Side-chain edits in a minibinder designed against a cupin domain

The target was a cupin domain-containing protein from Actinomycetes, with the sequence MRELNMTIRRVATGHNAEGKAVFASDVELEHDGGGGPIIYQIWAGDYKGVHLPDDGSEPAVEDEYFPRTGGFRFLKITTPPNGAAPVPEPASGTFTPRRPMRYGFDADFPEGAGMHKTASIDLMMVLSGELTLELDDGASKTVKAGNTIIQNGTKHRWINNGDVPAVMVAVIIGVDHDDFA

The starting minibinder had the sequence MKEFYEQVKKLIQFMIEHAEYFDWELDMMQSVLYVVANMIEKGNPEAMEKLKKLLEGFKQRLEFAQQNGFKKQVELIKKIIKALEKIIKENE

This is the structural model for those sequences.
Amino acid sequence: MRELNMTIRRVATGHNAEGKAVFASDVELEHDGGGGPIIYQIWAGDYKGVHLPDDGSEPAVEDEYFPRTGGFRFLKITTPPNGAAPVPEPASGTFTPRRPMRYGFDADFPEGAGMHKTASIDLMMVLSGELTLELDDGASKTVKAGNTIIQNGTKHRWINNGDVPAVMVAVIIGVDHDDFA
Amino acid sequence: MKEFYEQVKKLIQFMIEHAEYFDWELDMMQSVLYVVANMIEKGNPEAMEKLKKLLEGFKQRLEFAQQNGFKKQVELIKKIIKALEKIIKENE
Repeated sequence: MRELNMTIRRVATGHNAEGKAVFASDVELEHDGGGGPIIYQIWAGDYKGVHLPDDGSEPAVEDEYFPRTGGFRFLKITTPPNGAAPVPEPASGTFTPRRPMRYGFDADFPEGAGMHKTASIDLMMVLSGELTLELDDGASKTVKAGNTIIQNGTKHRWINNGDVPAVMVAVIIGVDHDDFA
Repeated sequence: MKEFYEQVKKLIQFMIEHAEYFDWELDMMQSVLYVVANMIEKGNPEAMEKLKKLLEGFKQRLEFAQQNGFKKQVELIKKIIKALEKIIKENE
């Protein structure tokens, strides 16, 4: 029984023409298919792009992975164990790229591979497995199912030192960050 | 400085045109090139050093792609490295 191709059910509410609360949609989501972490993009909104009451349709957002200040991205992220076999390279026409990262992301190369920061506050919870969060100077903490993490735009990387995939949910909230000004 | 900026933007456009071959690691490296372009536009003197560090990252990624038989990525990364080396030489 393999769970690698499982979908996520998303239930969204909204308002009908009479202003009554209704279920606007109930769908199964697909992950982004990218090599590395498996990511479900559950919902998103940009600053002043969402007004309530609304009909519960998906908000129109800028085609950007990371939100501008006041926006958000709601994700489920599955991180494979460190040392898992590499995923085969994408072939033309068989992989749909995730939203582009033209804004709000920076990373260290070469000596810090995987260390990155974002113009965001990330509200996170581990659903299963465990992850080690590494910050500067080797400072680290290991978190597991039920634990929460507040990522305040700090340079970091995630390491799965366990034997199974680790699953997190995250709400990435765009904020002004002086390193991205 | 305007020439430097335009050369980096041209390389970014090349990468966008081949994004269907990118995994998470290459997407991150592309994102950092946007950071470099912004630094150049703002006259940040550290832009060149950051670009040189990114070049070394692409060289490490080339080795990874070669070791794993990722032929299309190898082809693309070699072109990116060649372009970066030219940009660096012409602007340092």

All structures and changes in binding described here were predicted, and none has been tested by experiment.

The first design put arginine in place of the binder's Tyr21, isoleucine for Val35, glutamate for Gln60 and asparagine for Phe70. Tyr21, in helix 1, had rested on target Ser92, Val35 on target Asp106, and the loop residue Phe70 on target Pro88 and Glu89. Computed binding went down. Arg21 lay against target Pro100, while Asn70 found no steady partner and neighboring hydrogen bonds to target Glu89 disappeared. Losing the aromatic rings may have loosened the hold on this proline-rich loop.

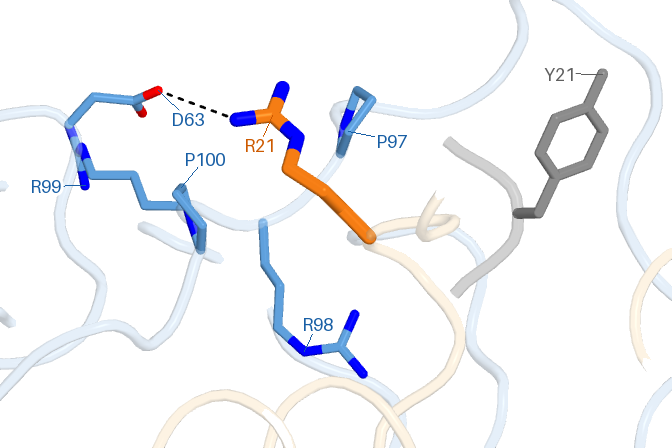
Arginine in place of Tyr21 near target Pro97, Arg98 and Pro100, with the old binder laid onto the new pose (old side chain gray, new orange, target residues blue). Only one of the repeated predictions is pictured each time, with dashes for its possible hydrogen bonds; some don't hold up in repeat predictions, and the text doesn't count them.

The second design, also made from the start, had histidine in place of Trp24, proline for Glu25 and glycine for Ser31 in helix 2, and arginine for Gln73 in helix 4. Trp24 had touched target Pro37, Ile39, Tyr65, Arg98 and Met101, and Ser31 had hydrogen-bonded to the backbone of target Met101 and Phe105. Computed binding went up, making this the running best. His24 and Gly31 touched less, but the binder's Ile16 reached target Pro100 and its Glu20 bonded to the backbone of target Gly93. Smaller side chains may have let helix 1 settle closer.

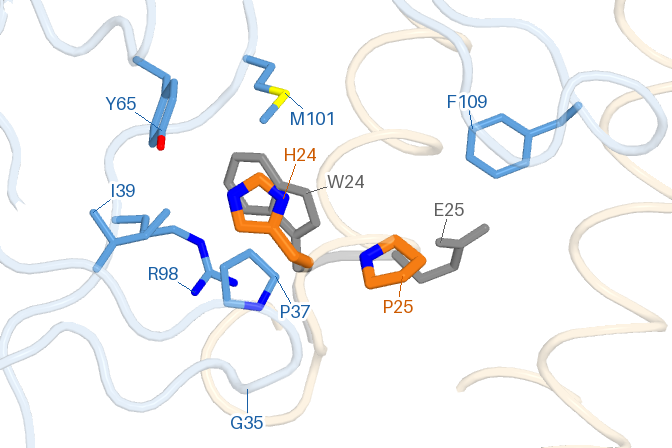
Histidine in place of Trp24 and proline in place of Glu25, with target Pro37, Ile39, Arg98 and Phe109.

Arginine in place of Lys71 and glutamate in place of Arg73 came next. Lys71 had grazed target Glu89, to which Arg73 made a backbone hydrogen bond. Computed binding went down sharply. Neither new residue held a steady contact, and the binder's Phe70 left target Pro88. Repulsion between Glu73 and the target's Glu89 was a plausible cause.

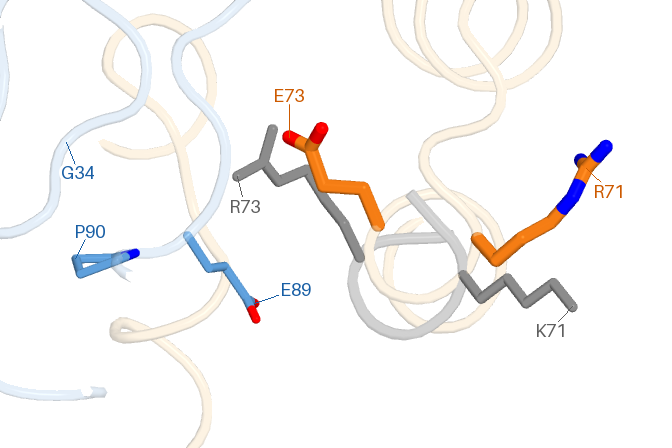
Glutamate in place of Arg73 and arginine in place of Lys71, with target Glu89 and Pro90.

The fourth design carried glutamine in place of Val32, arginine for Lys50, glycine for Lys72 and histidine for Arg73. Val32, in helix 2, had packed against target Ala107 and Phe109. Lys50, in helix 3, had formed a salt bridge with target Asp106, and the other two had made backbone bonds to target Glu89. Computed binding went far down, and the binder could not be placed reliably. A polar amide probably suited the nonpolar patch poorly, though no contacts could confirm this.

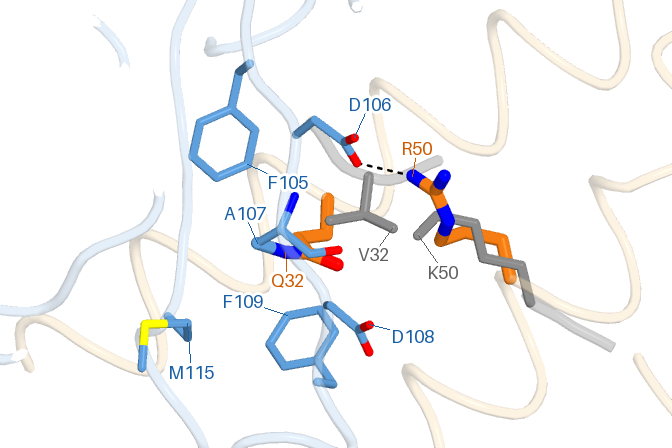
Glutamine in place of Val32 and arginine in place of Lys50, with target Asp106, Ala107 and Phe109.

In the fifth design, proline stood in place of Glu20, tryptophan replaced His24, isoleucine Asp27 and glutamine Arg73. Glu20 had bonded to target Gly93, His24 to target Gly35 and Arg73 to target Glu89, while Asp27 had paired with target Arg98. Computed binding went down. The binder shifted, with Trp24 and Ile27 lying on target Pro37 and Met101, and helix 3 leaving target Pro86. The added nonpolar packing apparently did not repay the lost polar contacts.

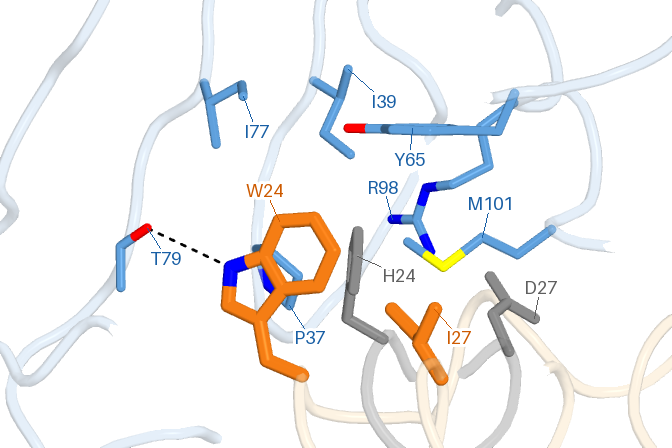
Tryptophan in place of His24 and isoleucine in place of Asp27, with target Pro37, Thr79, Arg98 and Met101.

The sixth design put leucine in place of Phe22, tryptophan for Asp27, lysine for Gln66 and valine for Lys72. The loop residue Phe22 had made a backbone bond to target Arg98, Asp27's salt-bridge partner, and Lys72 one to target Glu89. Computed binding stayed about level, and the running best stood. Trp27 packed against target Tyr65, Arg98 and Met101, suggesting that a ring could substitute for the salt bridge. Val72 kept the backbone bond, which evidently did not require lysine.

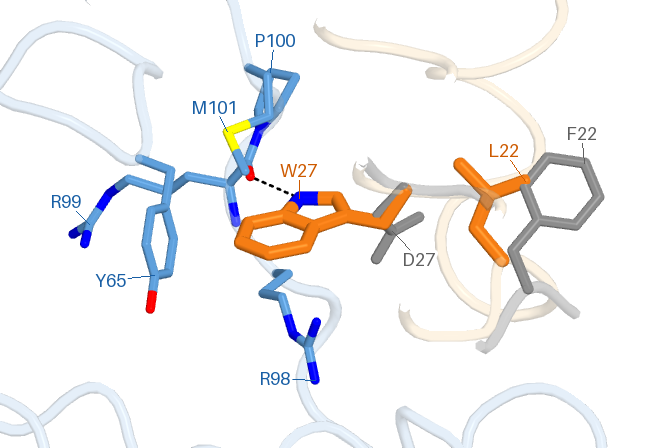
Tryptophan in place of Asp27 and leucine in place of Phe22, with target Tyr65, Arg98 and Met101.

Glutamate in place of His24 and tyrosine in place of Asp27 followed. His24 had lain on target Pro37 and Ile39, and Asp27 had paired with target Arg98. Computed binding went up, and both edits entered the running best. Glu24 took over the salt bridge, Tyr27 packed against the same arginine, and the binder's Ala19 reached target Pro97. The pair probably suited arginine by offering both an opposite charge and an aromatic face.

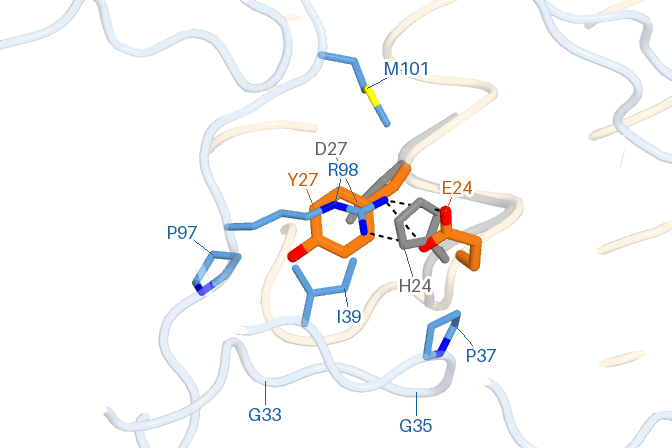
Glutamate in place of His24 and tyrosine in place of Asp27, with target Pro37, Pro97 and Arg98.

The eighth design had glutamine in place of Pro25, phenylalanine for Tyr34, aspartate for Phe64 and serine for Asn68. Tyr34 had touched target Arg102 and Tyr103, and Phe64, in helix 3, had covered target Pro86, which Asn68 only brushed. Computed binding went down. Phe34 retained only target Arg102, and Asp64 and Ser68 had no steady partners. A small, charged side chain was probably a poor replacement for a ring against proline.

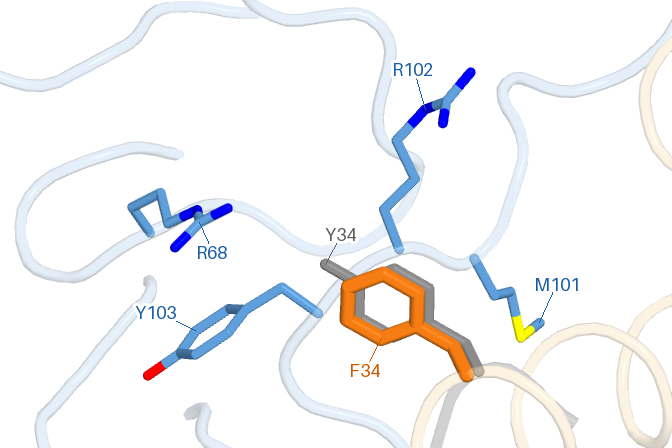
Phenylalanine in place of Tyr34, with target Met101, Arg102 and Tyr103.

The ninth design combined lysine in place of Phe14, glutamine for Ile16, leucine for Val35 and proline for Lys71. Phe14, in helix 1, had no steady target contact. Ile16 had touched target Pro100 and Val35 target Asp106, while Lys71 had by now gained a backbone bond to target Glu89. Computed binding went up, giving a new running best. Gln16 stayed on target Pro100, Pro71 only grazed the target, and Leu35 extended to target Phe180. That nonpolar contact may have helped, but isoleucine had also made it in the first design, so the contacts did not fully explain the gain.

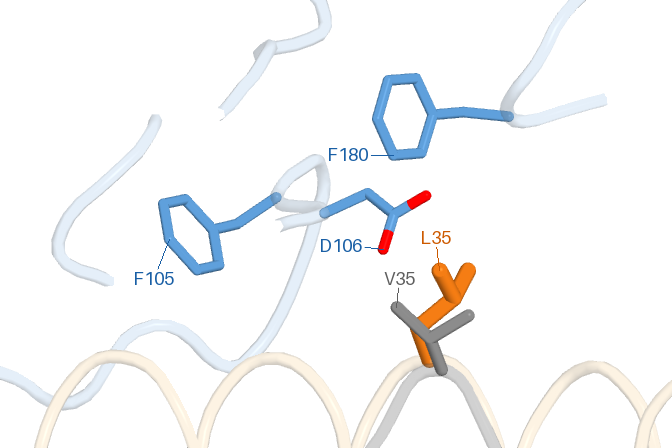
Leucine in place of Val35, with target Phe105, Asp106 and Phe180.

Next came tyrosine in place of Glu24, threonine for Leu54, glutamine for Pro71 and glycine for Arg73. Glu24 had paired with target Arg98, Leu54 in helix 3 had packed on target Phe109, and Arg73 had bonded to target Val87 and Glu89. Computed binding went down steeply. Tyr24 made a backbone bond to target Gly35 but no salt bridge, and the other new residues lacked steady contacts. Losses at several separate sites probably added up.

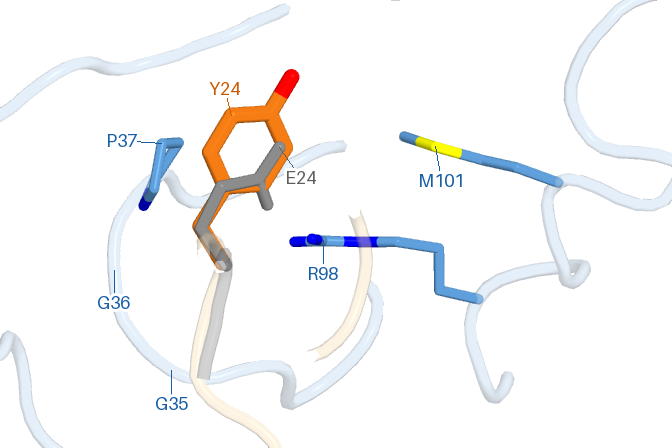
Tyrosine in place of Glu24, with target Gly35, Pro37 and Arg98.

The eleventh design put aspartate in place of Glu24, the partner of target Arg98, and glutamate in place of Val32, which lay on target Ala107 and Phe109. Computed binding went down by a large margin. Asp24 preserved the salt bridge. Glu32 bonded to the backbone of target Ala107, but lost target Phe109 and brought a negative charge near target Asp106, making it the likelier cause.

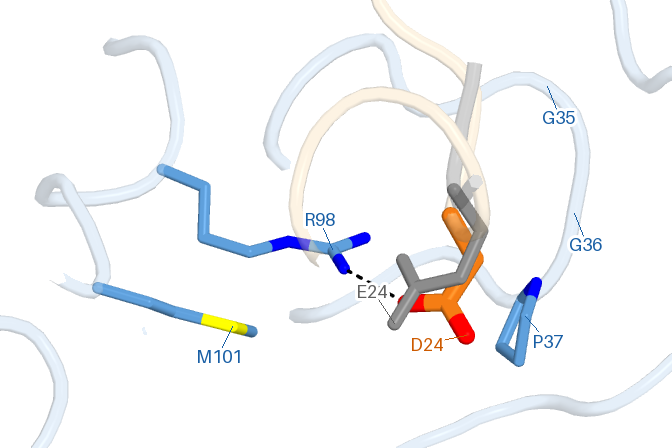
Aspartate in place of Glu24, with target Pro37 and Arg98.

The twelfth design had serine in place of Glu20, lysine for Tyr27, alanine for Val32 and leucine for Glu56. Glu20 had touched target Ser92 and Gly93, Tyr27 target Arg98, Val32 the nonpolar patch, and Glu56 target Pro110. Computed binding went far down. Leu56 kept its contact, but Ser20 and Ala32 scarcely reached the target, and Lys27 sat beside target Arg98. Lost packing and repulsion between like charges probably both contributed.

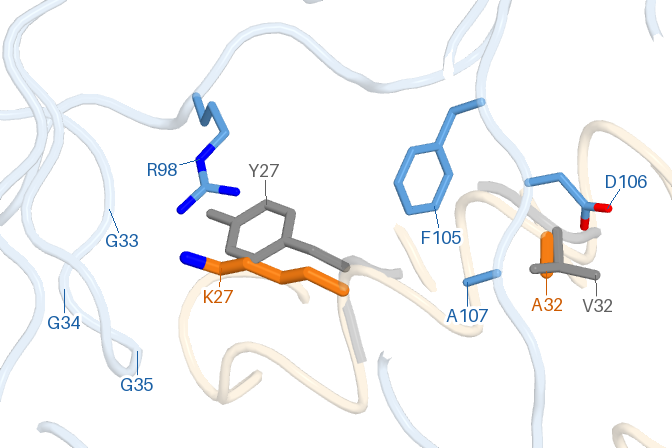
Lysine in place of Tyr27 and alanine in place of Val32, with target Arg98, Phe105 and Ala107.

Arginine in place of Glu20 was then combined with alanine for Lys42, glutamate for Lys50 and tyrosine for Glu56. Glu20 and Lys42 had bonded to the backbone of target Gly93 and Ala181, respectively, Lys50 had paired with target Asp106, and Glu56 had touched target Pro110. Computed binding went down heavily, with no dependable placement of the binder. Reversing the charge opposite target Asp106 may have contributed.

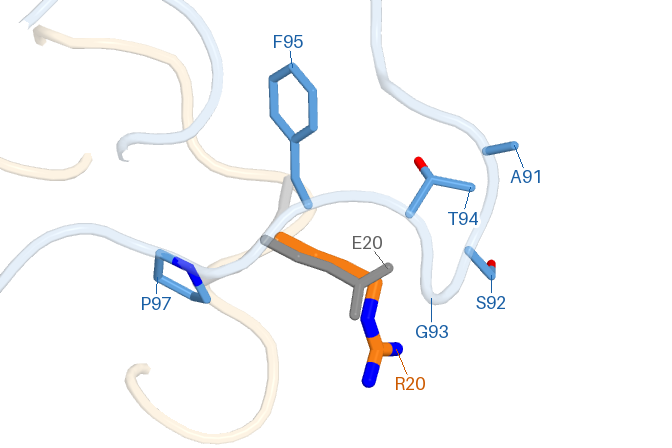
Arginine in place of Glu20, laid onto the earlier design's pose, with target Ser92, Gly93 and Phe95.

The fourteenth design carried valine in place of Ala19, lysine for Phe22, glutamate for Tyr27 and isoleucine for Arg73. Ala19 had rested on target Pro97, Phe22 had skimmed target Gly34 and Gly35, Tyr27 had lain on target Arg98, and Arg73 had held target Val87 and Glu89. Computed binding went down greatly. In a shifted pose, Glu27 paired with target Arg98 and Lys22 bonded to the backbone of target Glu89. These gains seemingly could not offset the contacts lost by helix 1 and position 73.

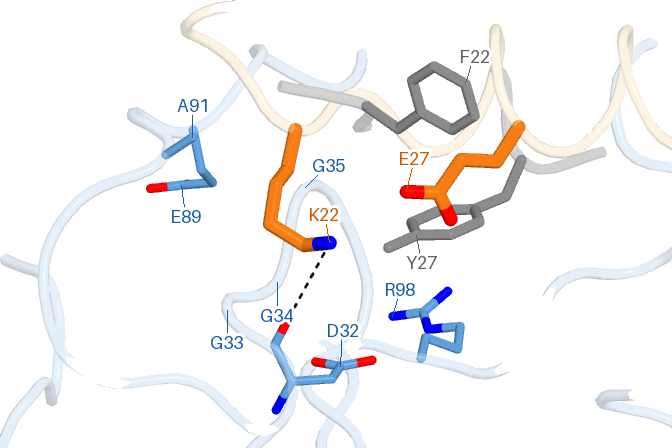
Lysine in place of Phe22 and glutamate in place of Tyr27, with target Gly34, Glu89 and Arg98.

In the fifteenth design, lysine stood in place of Glu20, glycine replaced Tyr21, glutamate Leu54 and leucine Phe70. Glu20, Tyr21 and Phe70 had together lined the target loop from Pro86 to Gly93, and Leu54 had met target Phe109. Computed binding went down sharply, and the binder's position became uncertain. Removing both rings while setting a charge against a nonpolar surface may have been too disruptive.

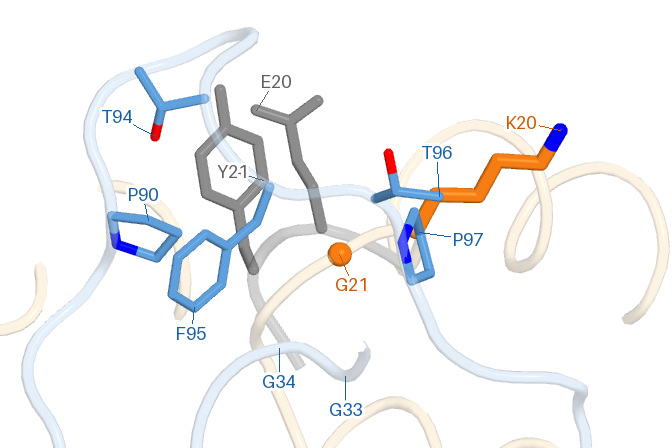
Lysine in place of Glu20 and glycine in place of Tyr21, laid onto the earlier design's pose, with target Pro90, Phe95 and Pro97.

The sixteenth design put tryptophan in place of Lys42, valine for Glu56 and Asn68, and arginine for Phe70. Lys42 had bonded to target Ala181, Glu56 had touched target Pro110, Asn68 had brushed target Pro86, and Phe70 had covered target Pro86, Pro88 and Glu89. Computed binding went down. Both valines packed on prolines, but Trp42 had no steady partner. Arg70 bonded to the backbone of target Val87 while giving up the prolines, probably a poor exchange.

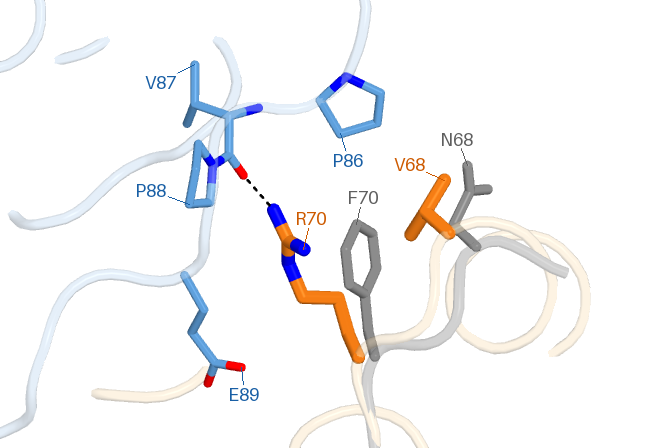
Arginine in place of Phe70 and valine in place of Asn68, with target Pro86, Val87, Pro88 and Glu89.

The ninth design was the best overall, with computed binding far above that of the start and a confidently predicted interface. It carried Lys14, Gln16, Glu24, Pro25, Tyr27, Gly31, Leu35, Pro71 and Arg73, in the sequence MKEFYEQVKKLIQKMQEHAEYFDEPLYMMQGVLYLVANMIEKGNPEAMEKLKKLLEGFKQRLEFAQQNGFPKRVELIKKIIKALEKIIKENE

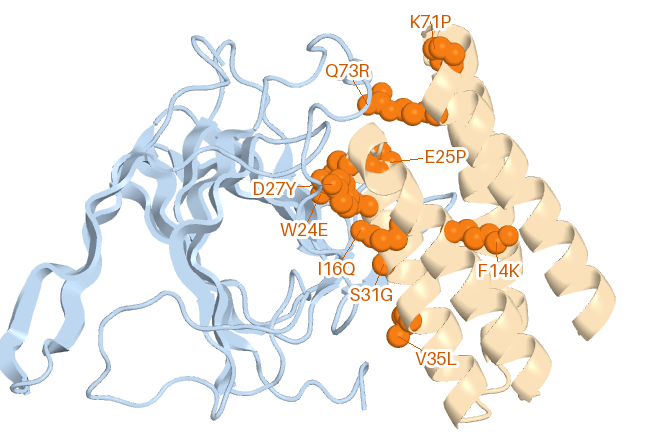
The final complex, with the target pale blue, the binder pale orange and side chains differing from the start as orange spheres.

Because edits always came in groups, each positional preference remained an inference. The predictions favored a nonpolar binder surface of Met28, Met29, Val32 and Leu54 around target Phe109, with Leu35 reaching target Phe180 and Lys50 pairing with target Asp106. At target Arg98, they favored an acid at binder position 24 with an aromatic ring at 27. Along the target's proline-rich loop, they favored the binder's aromatic Tyr21, Phe64 and Phe70, with Glu20 bonding to target Gly93 and Arg73 to target Val87 and Glu89. They disfavored polar or smaller side chains at binder positions 32 and 54, loss of those aromatic rings, and like charges facing target Glu89, Arg98 or Asp106.